Side-chain replacements in a nanobody against a DUF1330 protein

The target was a bacterial DUF1330 domain-containing protein: MTAPAYLLVEMKISDPERYKQYMAEAPAAVKAAGGEYLVRGGRHECLEGDWNPARVAMLRFPSYEAAKSFYDGQMYRAARVHRQDATDYFNMVLVEGVDAPV

The starting nanobody, numbered sequentially along its chain rather than by an antibody convention, was: QVQLVESGGGLVQAGGSLRLSCAASGFIFNPMWDAWYRQAPGKEREWVAAIIWDDGSTKYADSVKGRFTISRDNAKNTVYLQMNSLKPEDTAVYYCYVMGVDEYWGQGTQVTVSA

Predicted structure:
Amino acid sequence: MTAPAYLLVEMKISDPERYKQYMAEAPAAVKAAGGEYLVRGGRHECLEGDWNPARVAMLRFPSYEAAKSFYDGQMYRAARVHRQDATDYFNMVLVEGVDAPV
Amino acid sequence: QVQLVESGGGLVQAGGSLRLSCAASGFIFNPMWDAWYRQAPGKEREWVAAIIWDDGSTKYADSVKGRFTISRDNAKNTVYLQMNSLKPEDTAVYYCYVMGVDEYWGQGTQVTVSA
Repeated sequence: MTAPAYLLVEMKISDPERYKQYMAEAPAAVKAAGGEYLVRGGRHECLEGDWNPARVAMLRFPSYEAAKSFYDGQMYRAARVHRQDATDYFNMVLVEGVDAPV
Repeated sequence: QVQLVESGGGLVQAGGSLRLSCAASGFIFNPMWDAWYRQAPGKEREWVAAIIWDDGSTKYADSVKGRFTISRDNAKNTVYLQMNSLKPEDTAVYYCYVMGVDEYWGQGTQVTVSA
């Protein structure tokens, strides 16, 4: 049994045309690594503290190693080029989950 | 089903103005931006303008900067393209576009600018 892993992502899009190219390619890289989107820019609000992201995404992978392979893999590296200079910021954190929900 | 319906196209003389509208029927999940594209006869479709949902910021192709303005009325679920100082080179079919979880295209509206 392997705990799932998550990518927690925040970004602010500055160039839709370039970001569109990233969006055309990135989902295939996610799928190839066994990943899935859990949040794709859904409604959000800051309930406490000072973190106020413009847009949030969350992805789930079957393992920490699968998520690392996704990020380091050739498919995602090719897609990632398209988002260079297309965002004011793009922050992505890999987090290991638990074997079962708490 | 989501449908995007453009309106407001037509024939106008150079120097004139038109306002394009694009109304969305149905719900678009997690919209990211609206855009306008255009395609002149024998040319590739080209991007014209975008408005970003997150902060309302706008972007324009160099060929239309200062002449075109994109805006959005959230209450009417409608995006607009105000086109001023029109030139014959602006003649094209104009397409409404929305990016969200999925992408959506309108059917297009013809704009013809006569000399």

All structures and binding outcomes described here came from computation, not from experiment.

Round 1 tested Phe29Asp in the binder's CDR1, where the phenylalanine had no stable contact with the target. Predicted binding was essentially unchanged, and the starting design remained the parent sequence. The aspartate made no stable contact either, which probably explains why such different chemistry mattered so little.

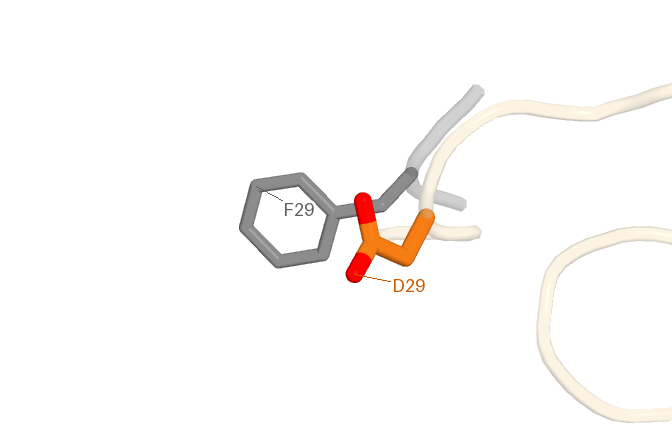
Phe29Asp, with the old side chain gray and the new one orange; target residues, blue in these views, are too distant to appear. These views use one predicted model apiece and draw its polar contacts as dashes; only those that persist from model to model count as bonds in the text.

Round 2 combined Asp55Ser/Lys59Glu/Tyr97Phe. In CDR2, Asp55 had formed a salt bridge with target Lys12, and Lys59 had grazed target Ser14 and Pro16. In CDR3, Tyr97 had packed against target Lys20. The variant scored far below the parent sequence and was dropped. It could not be placed reliably on the target. Serine cannot form the salt bridge, a plausible cost, but no replacement was isolated.

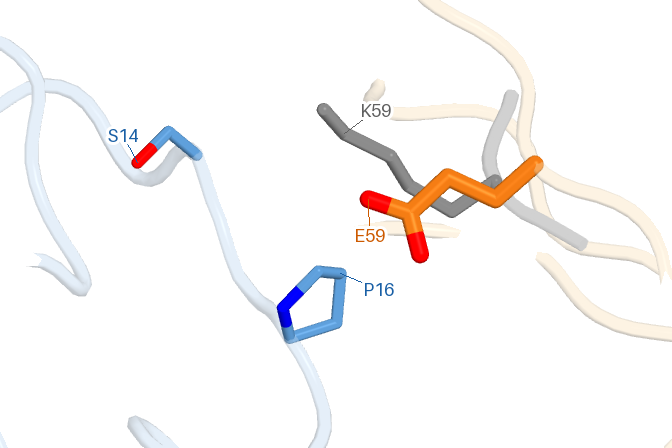
Lys59Glu beside target Ser14 and Pro16.

Round 3 introduced Met32Leu/Trp33Phe/Asp54Glu. In CDR1, Met32 had packed on target Ile13, Tyr19, Met23 and Arg55, and Trp33 on target Ile13, Pro16, Tyr19, Lys20 and Met23. Binder Asp54 had been salt-bridged to target Arg55. Predicted binding was reduced, so the parent sequence stood. Leu32 kept the methionine's partners and Glu54 kept the bridge, but Phe33 reached only Pro16 and Lys20. The smaller ring may have covered this largely nonpolar patch less well.

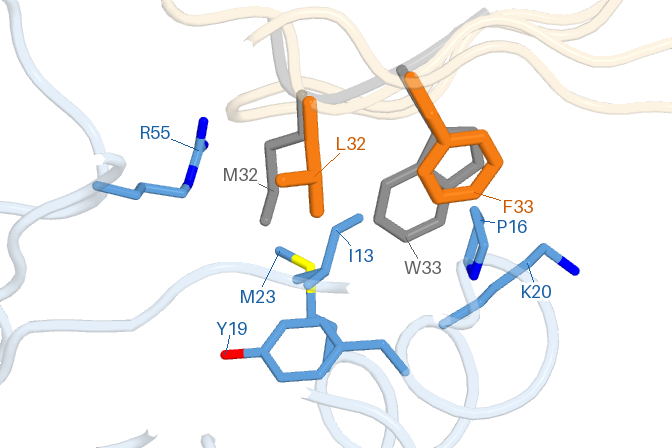
Met32Leu/Trp33Phe with target Ile13, Pro16, Tyr19, Lys20, Met23 and Arg55.

Round 4 altered CDR3 with Tyr97Ile/Val101Leu/Glu103Arg. Tyr97 had rested on target Lys20, while Val101 and Glu103 had only brushed target Arg40 and Lys20, respectively. This set was far inferior by the score and was discarded. No dependable binding pose emerged. An arginine near Lys20 could have brought charge repulsion, although losing the aromatic ring might also have mattered.

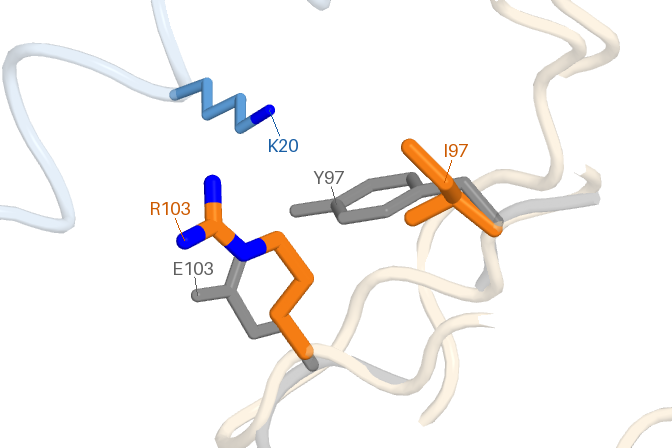
Glu103Arg and Tyr97Ile near target Lys20, overlaid on the parent sequence's pose.

Round 5 made the single replacement Ile52Tyr in CDR2, where isoleucine had packed on target Ser14 and Pro16. It was predicted to destabilize the complex severely and was not kept. The binding orientation became uncertain, perhaps because a broad, rigid ring did not fit where the target's loop leads into its helix.

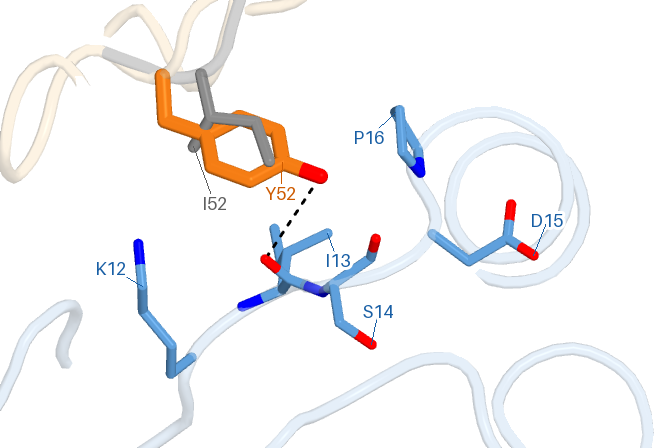
Ile52Tyr alongside target Lys12 through Pro16.

Round 6 examined Met32Leu alone, at the site where methionine had touched target Ile13, Tyr19, Met23 and Arg55. The variant scored below the parent sequence and was set aside. Leu32 held Met23 and Arg55 but lost Ile13 and Tyr19. Its branched shape may have sat awkwardly where an unbranched chain could adapt.

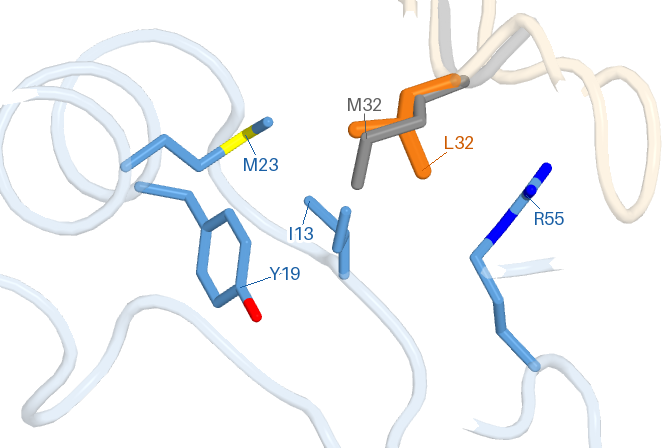
Met32Leu among target Ile13, Tyr19, Met23 and Arg55.

Round 7 tried Ile52Leu/Asp54Ile/Tyr97Phe. The original residues had packed on target Ser14 and Pro16, paired with target Arg55, and leaned on target Lys20, respectively. The combination was inferior by the score and was not adopted. Leu52 touched only Pro16, Ile54 packed on target Ala54 with no salt bridge, and Phe97 stayed on Lys20. Binder Glu103 gained a bridge to Lys20, but binder Asn30 and Pro31 lost hydrogen bonds to target Arg40 and Arg55. The polar losses may have outweighed the gains.

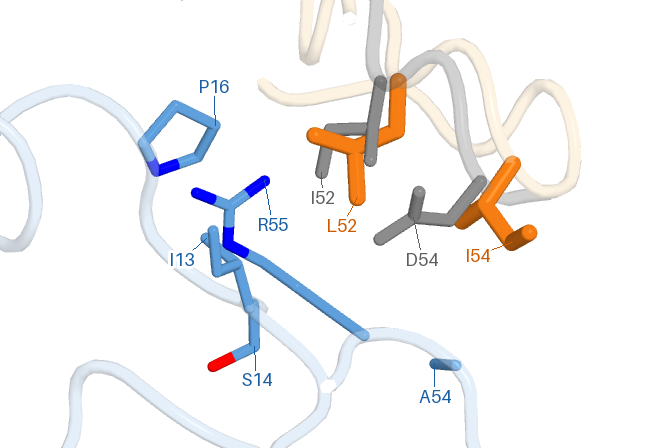
Ile52Leu/Asp54Ile with target Ile13, Ser14, Pro16, Ala54 and Arg55.

Round 8 brought together Pro31Phe/Asp54Thr/Val101Thr. The backbone of Pro31 had hydrogen-bonded to target Arg55, Asp54 had paired with the same arginine, and Val101 had lightly touched target Arg40. Predicted binding was reduced, and the parent sequence was retained. Phe31 and Thr101 made no lasting contact, and Thr54 merely skimmed target Lys12 and Ala54. Removing an acid from this basic stretch of the target was again a possible cause.

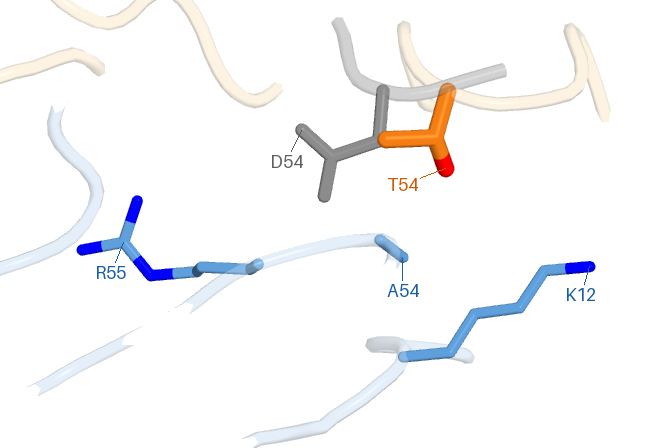
Asp54Thr near target Lys12, Ala54 and Arg55.

Round 9 tested Met32Phe/Ile52Gln/Met99Tyr. Met32 and CDR3 residue Met99 had both packed on Met23 of the target helix, with Met32 also reaching Ile13, Tyr19 and Arg55. Ile52 had lain against target Ser14 and Pro16. The variant scored far below the parent sequence and was rejected. It had no trustworthy pose. The rings may have crowded Met23, or the glutamine may have been too polar for Pro16.

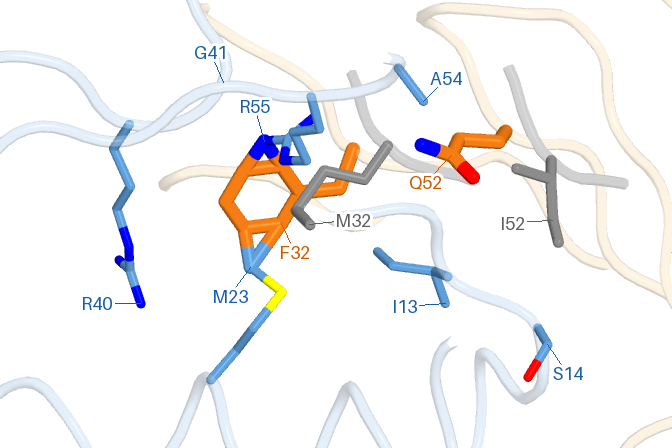
Met32Phe/Ile52Gln with target Ile13, Ser14, Met23, Arg40 and Arg55.

Round 10 made only Glu103Tyr, at a CDR3 position that had just reached target Lys20. Predicted binding was greatly reduced, and the glutamate stayed. Tyr103 found no stable partner. So faint an original contact did not explain the size of the drop, though the negative charge may have attracted Lys20 from a distance.

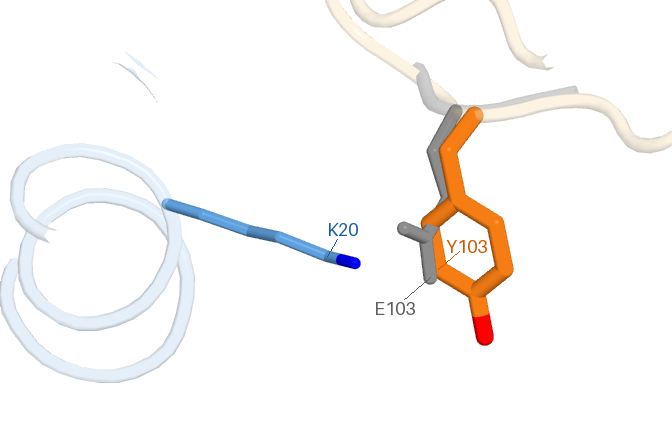
Glu103Tyr near target Lys20.

Round 11 changed CDR2 with Ile52Gln/Trp53Glu/Asp54Glu. Ile52 had packed on target Ser14 and Pro16, Trp53 had grazed target Arg55, and Asp54 had bridged to that arginine. The set was predicted to destabilize the complex strongly and went no further. No reliable pose was found. As in round 9, glutamine had displaced a nonpolar contact with Pro16, but its share of the loss was unknown.

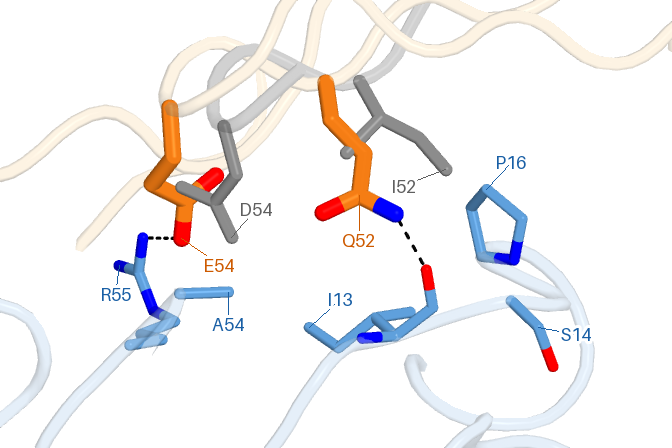
Ile52Gln and Asp54Glu with target Ile13, Ser14, Pro16, Ala54 and Arg55.

Round 12 combined Ile52Met/Tyr97Phe/Val101Leu. Ile52 had contacted target Ser14 and Pro16, Tyr97 target Lys20, and Val101, marginally, target Arg40. Predicted binding was improved, and this variant became the parent sequence. Met52 packed on target Ile13 and Pro16, Phe97 remained on Lys20, and Leu101 packed on Arg40. Binder Asp54 shifted from target Arg55 to a salt bridge with target Lys12, and binder Glu103 bridged to Lys20, while framework Tyr37 lost its hydrogen bond to that lysine. Longer nonpolar reach and better charge pairing may both have helped, but no single replacement could be credited.

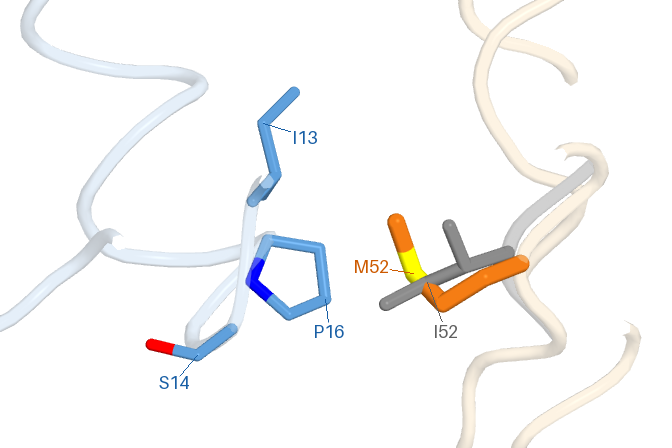
Ile52Met against target Ile13, Ser14 and Pro16.

Round 13 applied Met32Asp/Asp55Val/Phe97Leu. In the new parent sequence, Met32 had packed on target Tyr19, Met23 and Arg55, Asp55 had paired with target Lys12, and Phe97 had covered target Lys20. The variant was far inferior by the score and was abandoned. Its placement on the target was uncertain. A charge beside nonpolar residues, a missing salt bridge and a missing ring were all possible causes.

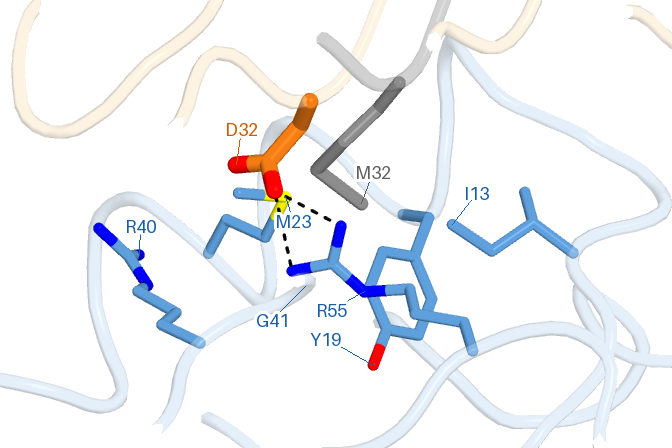
Met32Asp with target Ile13, Tyr19, Met23, Arg40 and Arg55.

Round 14 introduced Ala50Gly/Asp54Lys/Phe97Leu. Ala50 in CDR2 had brushed target Pro16, Asp54 had bridged to target Lys12 and packed on target Ala54, and Phe97 had rested on target Lys20. Predicted binding was sharply reduced, leaving the parent sequence in place. The variant adopted no convincing pose. A lysine facing Lys12 would be expected to repel it, though the other replacements could have contributed.

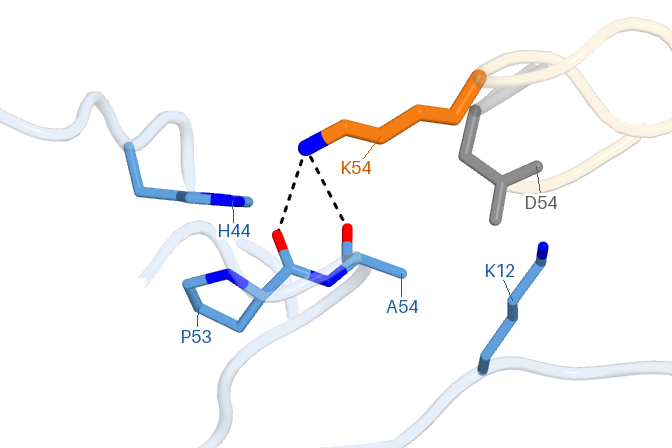
Asp54Lys near target Lys12, His44, Pro53 and Ala54.

Round 15 tested Lys59Trp in CDR2, where the lysine had packed on target Pro16. It scored far below the parent sequence and was not carried forward. Yet Trp59 packed on target Ser14 and Pro16 and hydrogen-bonded to the Ser14 backbone. These added contacts did not account for the result.

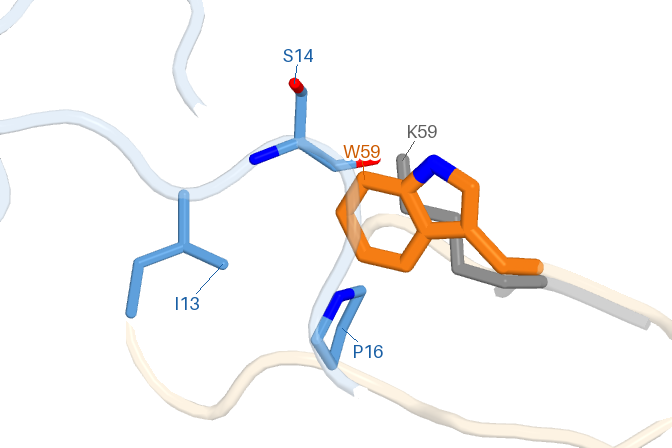
Lys59Trp beside target Ile13, Ser14 and Pro16.

Round 16 made the replacement Met52Pro, where methionine had spanned target Ile13 and Pro16. The variant was far inferior by the score, so methionine was kept. Pro52 had no persistent target contact. Proline probably lacked the reach, and its constrained backbone may also have distorted CDR2.

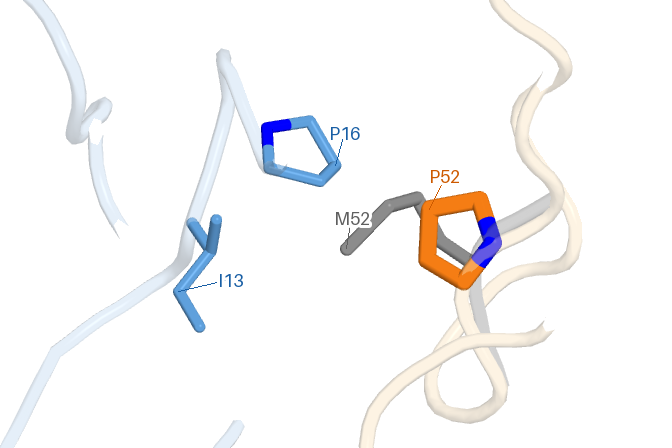
Met52Pro with target Ile13 and Pro16.

Round 17 tried Met32Gln/Lys59Trp/Gly100Trp. Met32 had packed on target Tyr19, Met23 and Arg55, Lys59 had lain on target Pro16, and Gly100 in CDR3 had grazed target Met23. Predicted binding was greatly reduced, and the set was dropped. Gln32 hydrogen-bonded to the backbone of target Gly41 and packed on Arg55, Trp59 repeated its earlier contacts, and Trp100 found no stable partner. Binder Asn30 lost target Arg40 and Gly41, and binder Met52 lost Pro16. Given round 15, Trp59 alone might have sufficed to cause the decline.

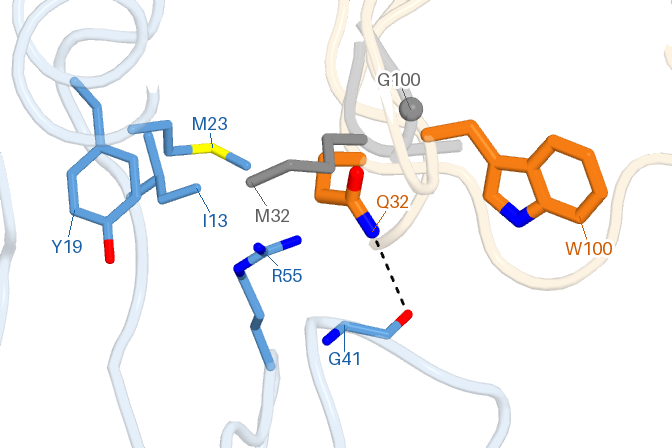
Met32Gln and Gly100Trp with target Ile13, Tyr19, Met23, Gly41 and Arg55.

Round 18 examined Met32Ala, shortening the side chain that had touched target Tyr19, Met23 and Arg55. This variant was superior by the score and became the parent sequence. Ala32 only skimmed Arg55, so the contacts did not explain the gain. Together with the leucine result, it suggested a cramped site where relieving strain mattered more than packing.

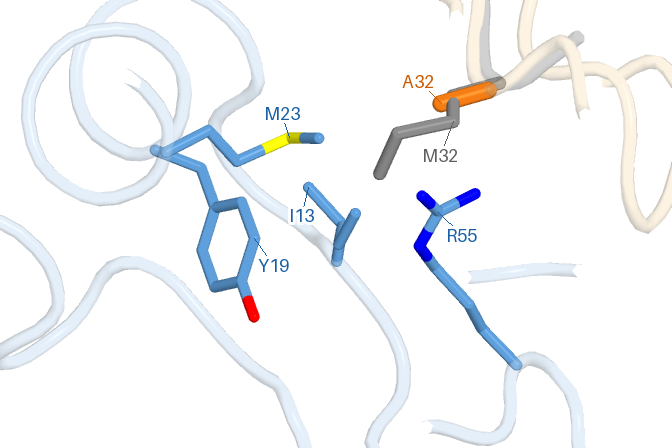
Met32Ala among target Ile13, Tyr19, Met23 and Arg55.

Round 19 combined Phe29Asp/Pro31Ile/Trp53Ala. Phe29 and Trp53 had made no stable target contact, and Pro31 had only brushed target Arg55. The set was predicted to stabilize the complex and was carried forward. Asp29 and Ala53 likewise stayed clear of the target, and Ile31 still grazed Arg55, so direct contacts offered no explanation. The CDR1 and CDR2 loops may have settled more favorably. Phe29Asp alone had been neutral in the starting design.

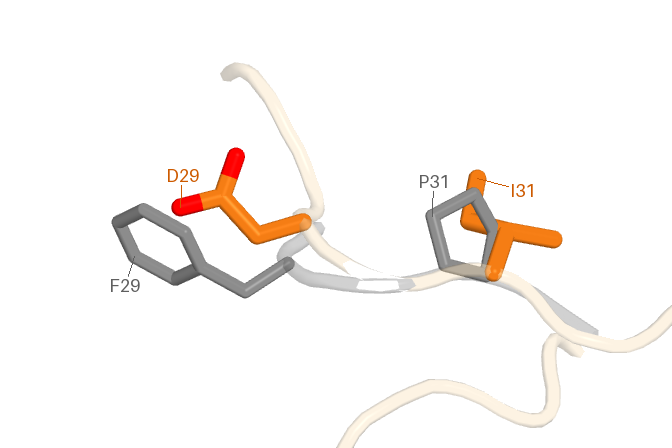
Pro31Ile and Phe29Asp, with no target residue near enough to be drawn.

The round 19 design was the best overall, scoring far above the start with a confidently predicted interface. It carried Phe29Asp/Pro31Ile/Met32Ala/Ile52Met/Trp53Ala/Tyr97Phe/Val101Leu: QVQLVESGGGLVQAGGSLRLSCAASGFIDNIAWDAWYRQAPGKEREWVAAIMADDGSTKYADSVKGRFTISRDNAKNTVYLQMNSLKPEDTAVYYCFVMGLDEYWGQGTQVTVSA

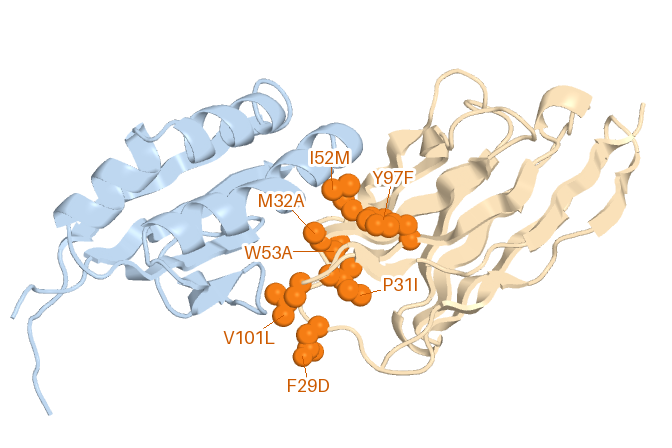
The whole final complex, with the target pale blue, the binder pale orange and side chains that differ from the start as orange spheres.

For this target, the predictions favored nonpolar cover over the helix and nearby Ile13. Binder Trp33 supplied a large ring across target Ile13, Pro16, Tyr19, Lys20 and Met23. A flexible nonpolar chain at binder position 52 reached Ile13 and Pro16, while binder Phe97 and Met99 lay on Lys20, with Met99 also on Met23. Around this patch they favored acids facing the target's lysines: binder Asp54 and Asp55 at Lys12, and Glu103 at Lys20. At the edges, binder Asn30 and Leu101 hydrogen-bonded to target Arg40, and binder Lys59 to the backbone of target Ser14. Framework Tyr37 and Trp47, never varied, met target Glu17.

The predictions also favored a small residue at binder position 32. They disfavored leucine there, tyrosine or proline at 52, tryptophan at 59 and tyrosine at 103. On the weaker evidence of combined replacements, they argued against shrinking Trp33, losing the ring at 97, or neutralizing or reversing the acids at 54 and 55. Extra contacts alone were no assurance of better predicted binding.